Mutations at the interface of an antibody Fv with a DUF5675 domain-containing protein

The Fv covered a surface of strands, loops and short helical segments on a DUF5675 domain-containing protein from Pseudomonadota, where a stretch rich in basic and aromatic residues lay beside an acidic patch. All structures and outcomes described here were predicted by modelling, and none was tested experimentally.

Target sequence: MQLLLKRDFFTTESTTGVLSIDGVFQCFVLEDVDRKLEAGGAKIYGQTAIPRGIYPLTVTYSPRFKKPLPLLSGVKGFDGIRIHCGNSAADTEGCLLVGNARWLNKVGGSRIAYDAIFTKIKAALDRKEAVTLEIK

Starting Fv: VH: EVQLQESGPSLVKPSQTLSLTCSVTGDSRRGYSWNWIRKFPGNKLEYMGYINYFESTQYNPSLKSRISITRDTSKNQYYLQLNSVTTEDTATYYCARDTDEVSGKYWGQGTTLTVSS VL: DVLMTQTPLSLPVSLGDQASISCRSSQSLLDKFGEVFLEWYLQKPGQSPKLLIYKVSNRASGVPDRFSGSGSGTDFTLKISRVEAEDLGVYYCFQGTPKTSTFGAGTKLELK

A model of the two together, with the target as the first chain:
Amino acid sequence: MQLLLKRDFFTTESTTGVLSIDGVFQCFVLEDVDRKLEAGGAKIYGQTAIPRGIYPLTVTYSPRFKKPLPLLSGVKGFDGIRIHCGNSAADTEGCLLVGNARWLNKVGGSRIAYDAIFTKIKAALDRKEAVTLEIK
Amino acid sequence: EVQLQESGPSLVKPSQTLSLTCSVTGDSRRGYSWNWIRKFPGNKLEYMGYINYFESTQYNPSLKSRISITRDTSKNQYYLQLNSVTTEDTATYYCARDTDEVSGKYWGQGTTLTVSS
Amino acid sequence: DVLMTQTPLSLPVSLGDQASISCRSSQSLLDKFGEVFLEWYLQKPGQSPKLLIYKVSNRASGVPDRFSGSGSGTDFTLKISRVEAEDLGVYYCFQGTPKTSTFGAGTKLELK
Repeated sequence: MQLLLKRDFFTTESTTGVLSIDGVFQCFVLEDVDRKLEAGGAKIYGQTAIPRGIYPLTVTYSPRFKKPLPLLSGVKGFDGIRIHCGNSAADTEGCLLVGNARWLNKVGGSRIAYDAIFTKIKAALDRKEAVTLEIK
Repeated sequence: EVQLQESGPSLVKPSQTLSLTCSVTGDSRRGYSWNWIRKFPGNKLEYMGYINYFESTQYNPSLKSRISITRDTSKNQYYLQLNSVTTEDTATYYCARDTDEVSGKYWGQGTTLTVSS
Repeated sequence: DVLMTQTPLSLPVSLGDQASISCRSSQSLLDKFGEVFLEWYLQKPGQSPKLLIYKVSNRASGVPDRFSGSGSGTDFTLKISRVEAEDLGVYYCFQGTPKTSTFGAGTKLELK
């Protein structure tokens, strides 16, 4: 299973993009500000989107959220980067917030969007299928 | 640079309701779980409960009938309410934020409550 | 409910001694993802508790390597290889399972 996040709207407060699974549209994603860390940009703690790259996904327990969530592995300069629900960049420290709708600096329908993507990721991992997320 | 500060009364009478506030300052993100813990005279710690990012709560069963944990994200504040207090509720009360993948908690300074007539 | 039994409750030492503190849970702390969220805290007089060890054996940032944690299943141990004056205080074990969280009763590490 291959997830692709294409970042396509950038503001001084956030980044939004489109997430697809195996080439089929799934949802929108909200992140913190894209500071181009992979090209030498400076990180502002708690307010910076993760570098572009390809990241394996697992599902593990999050002490921060007190529930199991998808986890990205190998994110340089970040710990505990997950996919979860939330509506604005203030709800994350580099995590990926999913939604069925997007506005300037926000996503909506986040719980429904999250439940749908979690079900697909969990099912793939239960089949022992590798799950990866590419961020462009 | 995140700071947690508990505030509330230092003295409460038996049968009253204790209300404490945890105020968070610094550039804190709101996507965490927040715990309340108390330390009795004699150094025993008791985990009281949490509120997570999704506003789900879980309480210590011994307190479940008396405890409520709520939040106001616009004020970056977290609240503990404990009903029908007795002298056995005399303790130092801490709020604590969970950490990311390094399990463990970032603790406030604590506030001491005495329950006495 | 998970009961955490901590022994000893008081541990008198001389500086330079090795110290060992035991924590036993009433049931296995292994979660369904293969993790054990067992932690050790130190509270010095006049201070808030500070994390020493997380996930059984990992030292928190800034914790000296004379501290070590070990154990599995229901039995866990914190060791201090050479006690220093700054190590005095009350030590707590803590388990953070998703449904319940509990502390041990504490061990006061104090000079003889």

Residues are numbered sequentially along each chain, not by an antibody scheme. Binder residues carry the prefix VH or VL, and residues without a prefix belong to the target. The starting Fv served as the first lead.

Design 1 carried VH S33Q in CDR-H1. The serine packed against K66 and hydrogen-bonded to the backbone of R64, in part through its own backbone. The variant was predicted to underperform the current lead and was dropped. It could not be placed reliably on the target, suggesting that such a close approach to the target backbone left little room for glutamine.

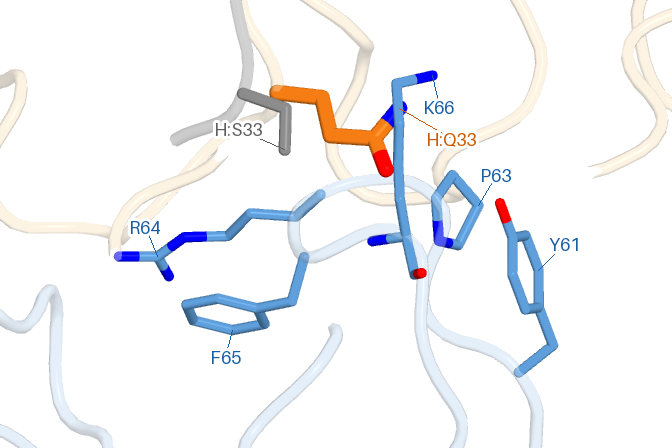
VH S33Q laid onto the earlier design's pose near R64, F65 and K66, with the old side chain in gray, the new one in orange and target residues in blue. Dashes in these pictures mark polar contacts in a single prediction; the description keeps to bonds found in a majority of the models.

Design 2 introduced VH T99A in CDR-H3, where threonine only grazed P63 and R64. Its affinity was estimated to be higher, and it became the current lead. Alanine made the same marginal contacts, so these did not explain the gain.

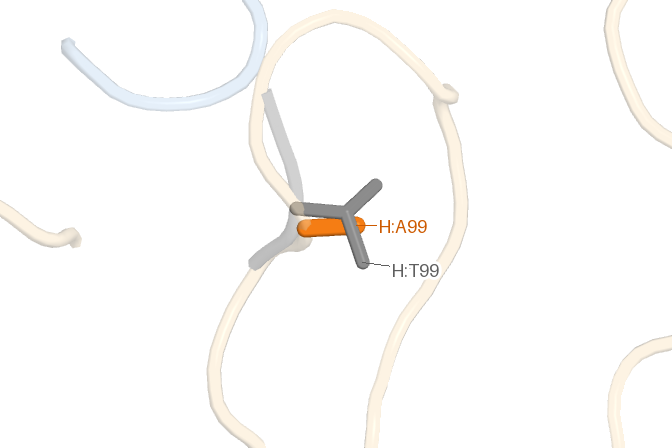
VH T99A, with no target residue close enough to be drawn.

Design 3 carried VH Y32W, replacing a CDR-H1 tyrosine that lay against R64. Predicted binding worsened sharply, and the lead was retained. No dependable binding mode emerged. Tryptophan can also stack on arginine, but its larger ring may not have fitted here.

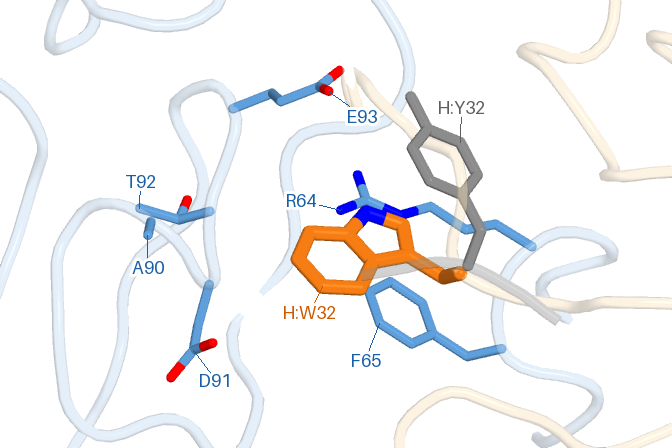
VH Y32W laid onto the earlier design's pose near R64, F65 and E93.

Design 4 combined VH R29K, VH A99S and VL F37A. The arginine hydrogen-bonded to the G46 backbone and packed against E93, the alanine brushed P63 and R64, and the phenylalanine rested on Y61 and P63. The combination was classified as neutral for predicted affinity and was not adopted. VH K29 only skimmed A90 and VL A37 had no persistent contact, whereas VH S99 formed a backbone hydrogen bond with R64. VH D100 also ceased to lie near the like-charged E93. Gains and losses may have cancelled.

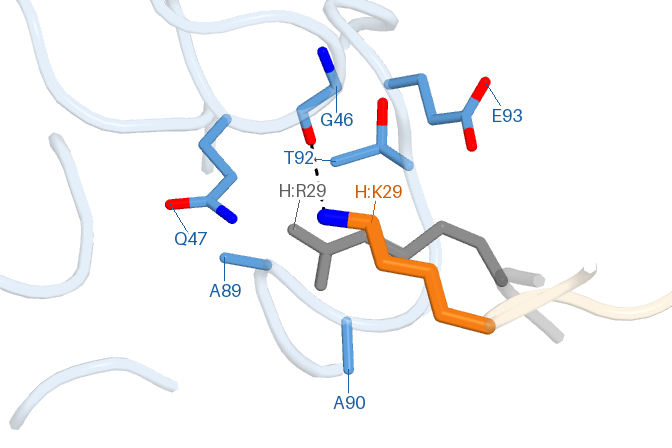
VH R29K near G46, A90 and E93.

Design 5 tested VL P98H in CDR-L3, where proline packed against Y61. In a word, the predicted effect was neutral, and the lead stood. Histidine made no lasting contact, and VH R29 lost its hydrogen bond to G46. The proline's contact therefore seemed dispensable.

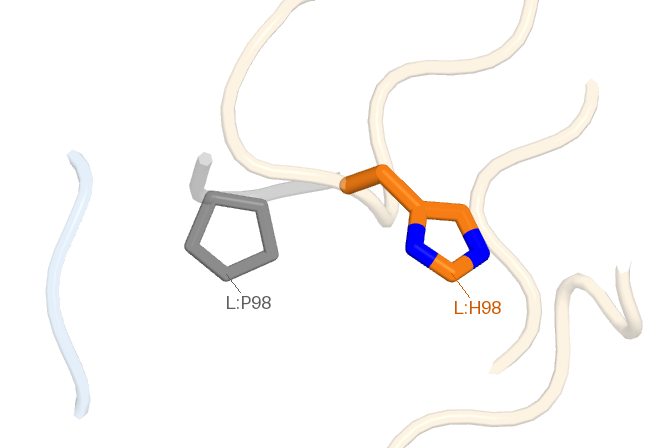
VL P98H, with the old binder laid onto the new pose and no target residue close enough to be drawn.

Design 6 carried VH Y32K, replacing the ring that rested on R64. The mutation was predicted to weaken binding severely and was discarded. The complex could not be modelled with confidence. Lysine removed the aromatic surface and would have brought a positive charge close to the arginine, either of which could have contributed.

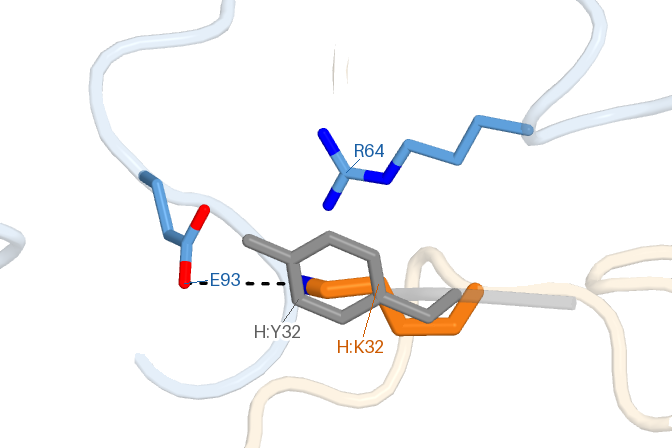
VH Y32K with R64 and E93.

Design 7 exchanged the same tyrosine on R64 for valine, VH Y32V. Its modelled binding fell far short of the current lead, which was kept. Again, no reliable placement was found. Since a larger, a charged and a small branched residue had all fared poorly, the site appeared to depend on the particular shape of tyrosine.

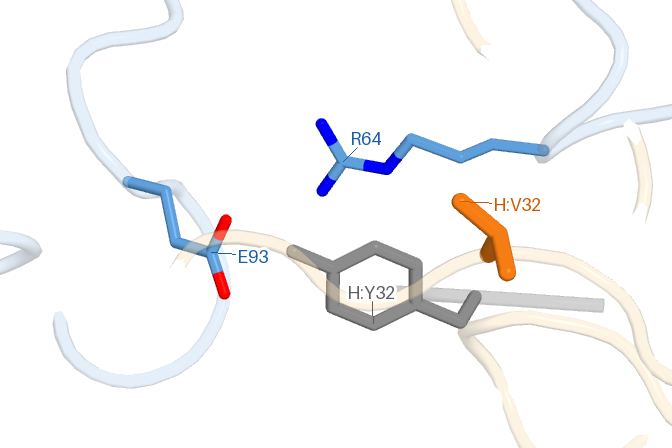
VH Y32V with R64 and E93.

Design 8 paired VH G31E with VL P98V. The glycine offered only a backbone hydrogen bond to R64, and the proline contacted Y61. Affinity was estimated to exceed that of the current lead, and both mutations were carried forward. VH E31 kept the backbone bond, formed a salt bridge with R64, and hydrogen-bonded to H84, T92 and the E93 backbone. It also packed against F65, H84, D91, T92 and C95. Elsewhere, VH R30 paired with D91 and VH F54 reached H84, while VL V98 made no steady contact. The many hydrogen-bond donors around the glutamate plausibly offset the nearby charge of E93, although this design did not separate the two mutations.

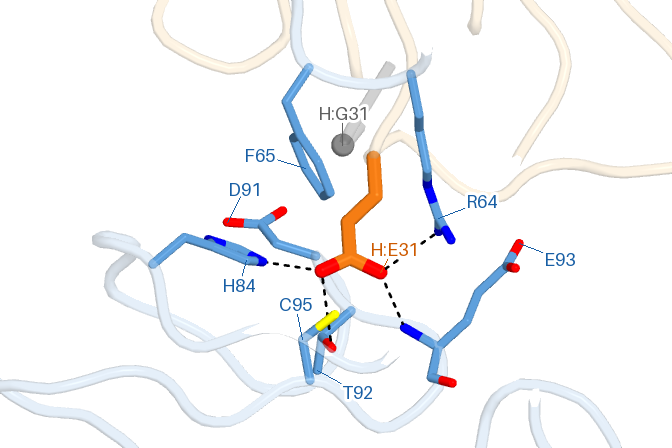
VH G31E among R64, F65, H84, T92 and E93.

Design 9 combined VH S33I, VH Y53V, VH F54W and VH A99T. The serine engaged R64 and K66, and the alanine lightly touched P63 and R64. In CDR-H2, the tyrosine packed against F65, H84 and D91, and the phenylalanine against F65, K67, H84 and C85. The computed verdict was much worse binding, so the lead was unchanged. The model gave no trustworthy complex. Crowding at VH position 33 or disrupted aromatic packing could have been responsible, but no single mutation could be blamed.

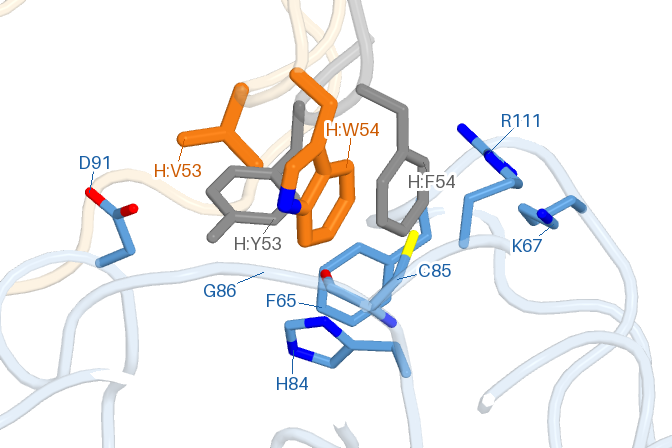
VH F54W and VH Y53V laid onto the earlier design's pose near F65, K67, H84 and D91.

Design 10 introduced VH R29K, VH R30N, VL F33Y and VL E35Q. VH R29 contacted G46 and E93, VH R30 formed a salt bridge with D91, VL F33 packed against V59 and P68, and VL E35 had no stable partner. The set was classified as enhancing predicted affinity and became the current lead. VH K29 hydrogen-bonded to the backbones of G46, A90 and T92 and packed against G46, D91 and E93. VL Y33 extended its packing to T60 and Y61, and VL Q35 hydrogen-bonded to the Y61 backbone. These additions apparently outweighed two lost salt bridges, as VH N30 only brushed D91 and VH E101 released R82. The lysine had made far less contact in design 4, so its role probably depended on context.

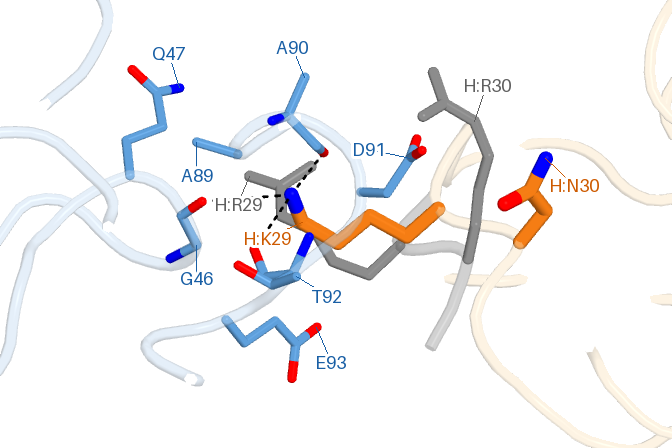
VH R29K and VH R30N near G46, A90, D91, T92 and E93.

Design 11 carried VH K29E, VH S33E and VL D31F. The lysine bonded to the backbones of G46, A90 and T92, the serine engaged R64 and K66, and the aspartate had only a glancing contact with Y61. Put briefly, predicted binding was far worse, and the design was set aside. Its position on the target was unresolved. Glutamate at VH position 29 would have faced backbone carbonyls and the acidic D91 and E93, and VH position 33 was again enlarged, but these possible causes were not separated.

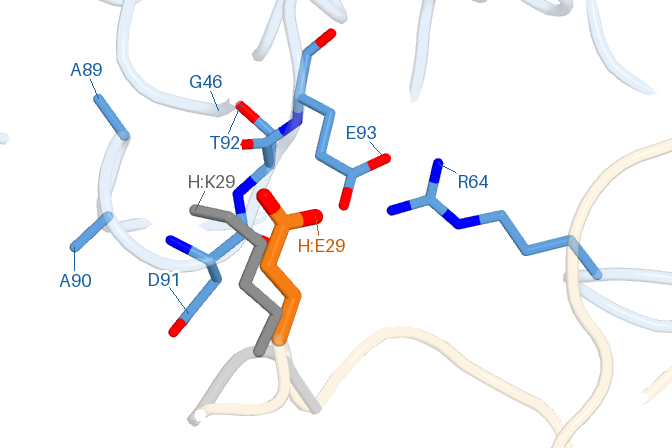
VH K29E laid onto the earlier design's pose near G46, D91 and E93.

Design 12 tested VH Y32P. In the current lead, this tyrosine packed against R64 and hydrogen-bonded to E93. The mutation was predicted to weaken binding and was not kept. Proline still contacted R64 but could not bond to E93. VH E31 lost its backbone bond to R64 and its packing against F65, and VH K29 lost its bond to A90. New packing of VH residues against A90, C85 and R111 evidently did not compensate. The penalty was milder than for the earlier replacements, perhaps because this lead had more contacts to hold it in place.

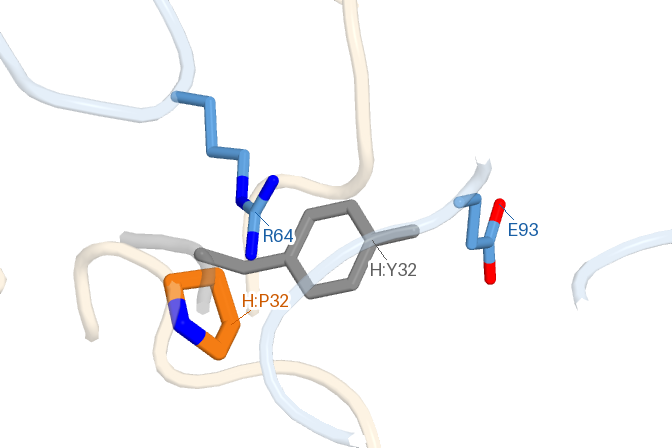
VH Y32P with R64 and E93.

Design 13 made the reversion VH E31G. The glutamate packed against F65, H84, D91 and T92, and hydrogen-bonded to H84 and, through its backbone, to R64. The variant was predicted to underperform the current lead by a wide margin, so glutamate stayed. Glycine kept only the backbone bond, and VH K29 lost its bond to A90, although VH E101 regained its salt bridge with R82. This single change pointed to the glutamate side chain as a major anchor.

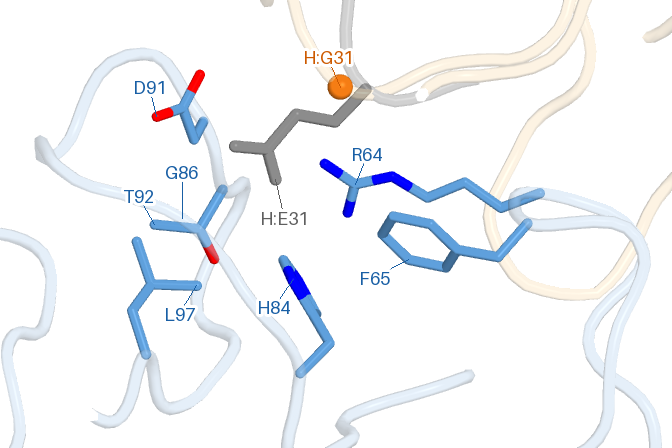
VH E31G near R64, F65, H84 and T92.

Design 14 carried VH D100E in CDR-H3. The aspartate hydrogen-bonded to S62, packed against G80 and formed a salt bridge with R82. Estimated affinity was higher, and this became the current lead. Glutamate preserved all three interactions and added packing against R64, probably because the extra methylene lengthened its reach without altering its charge.

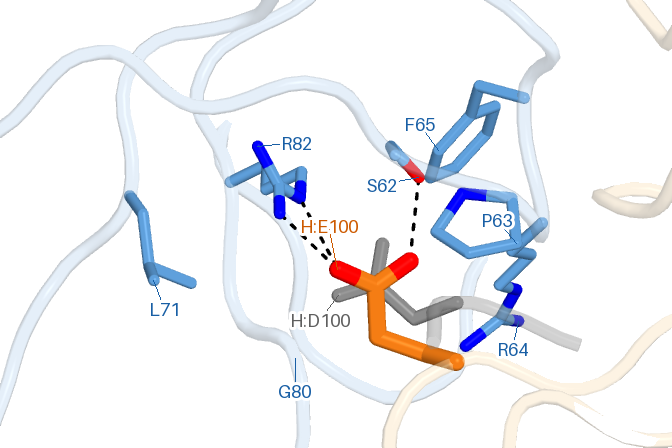
VH D100E with S62, R64, G80 and R82.

Design 15 combined VH Y50W, VH D98S and VL K32Q. The tyrosine packed against K66, the aspartate formed a salt bridge with K66, and the lysine had no regular contact. The computed verdict was greatly improved binding, and all three mutations were kept. VH W50 still lay against K66, while VH S98 packed against P63 and hydrogen-bonded to its backbone. VH N35 gained a hydrogen bond to K66 and VH E100 a backbone bond to S62, whereas VH E31 lost its packing against D91. VL Q32 remained unengaged. A broader ring and a neutral hydrogen bond may have accommodated K66 well without the salt bridge, but the individual contributions were unknown.

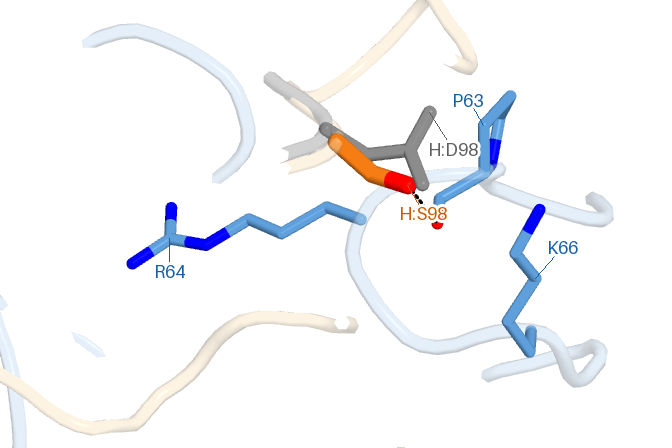
VH D98S near P63, R64 and K66.

Design 15 was the best overall, with a confidently modelled interface and much stronger predicted binding than the starting Fv. It carried R29K, R30N, G31E, Y50W, D98S, T99A and D100E in VH, and K32Q, F33Y, E35Q and P98V in VL.

Final Fv: VH: EVQLQESGPSLVKPSQTLSLTCSVTGDSKNEYSWNWIRKFPGNKLEYMGWINYFESTQYNPSLKSRISITRDTSKNQYYLQLNSVTTEDTATYYCARSAEEVSGKYWGQGTTLTVSS VL: DVLMTQTPLSLPVSLGDQASISCRSSQSLLDQYGQVFLEWYLQKPGQSPKLLIYKVSNRASGVPDRFSGSGSGTDFTLKISRVEAEDLGVYYCFQGTVKTSTFGAGTKLELK

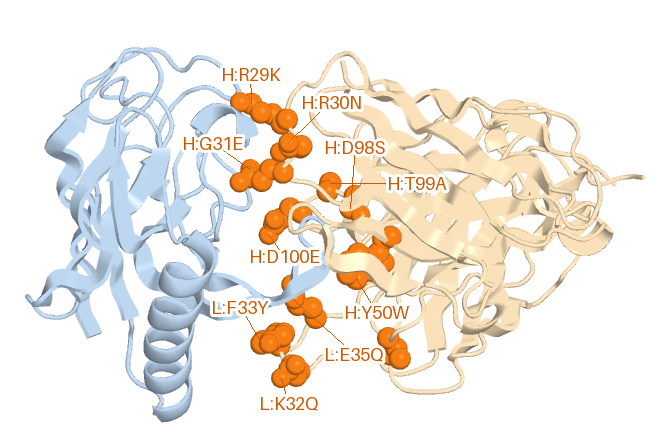
The whole final complex, with the target in pale blue, the binder in pale orange and side chains that differ from the start as orange spheres.

The predictions favored a binder whose CDR-H1 closely followed the target around R64, with glutamate at VH 31 reaching H84 and T92, tyrosine at VH 32 against R64 and E93, and a small serine at VH 33 along the R64 backbone. In CDR-H3, they favored alanine over threonine at VH 99 and glutamate over aspartate at VH 100, facing R82. Other features were supported only in combination or as retained contacts: lysine at VH 29 beside G46 and E93, tryptophan at VH 50 on K66, serine at VH 98 on P63, aromatic rings at VH 53 and 54 around H84, and tyrosine and glutamine at VL 33 and 35 along Y61. VL 98 appeared tolerant of change. The predictions argued against removing the side chain at VH 31, replacing the tyrosine at VH 32, enlarging VH 33 and, less certainly, placing an acidic residue at VH 29.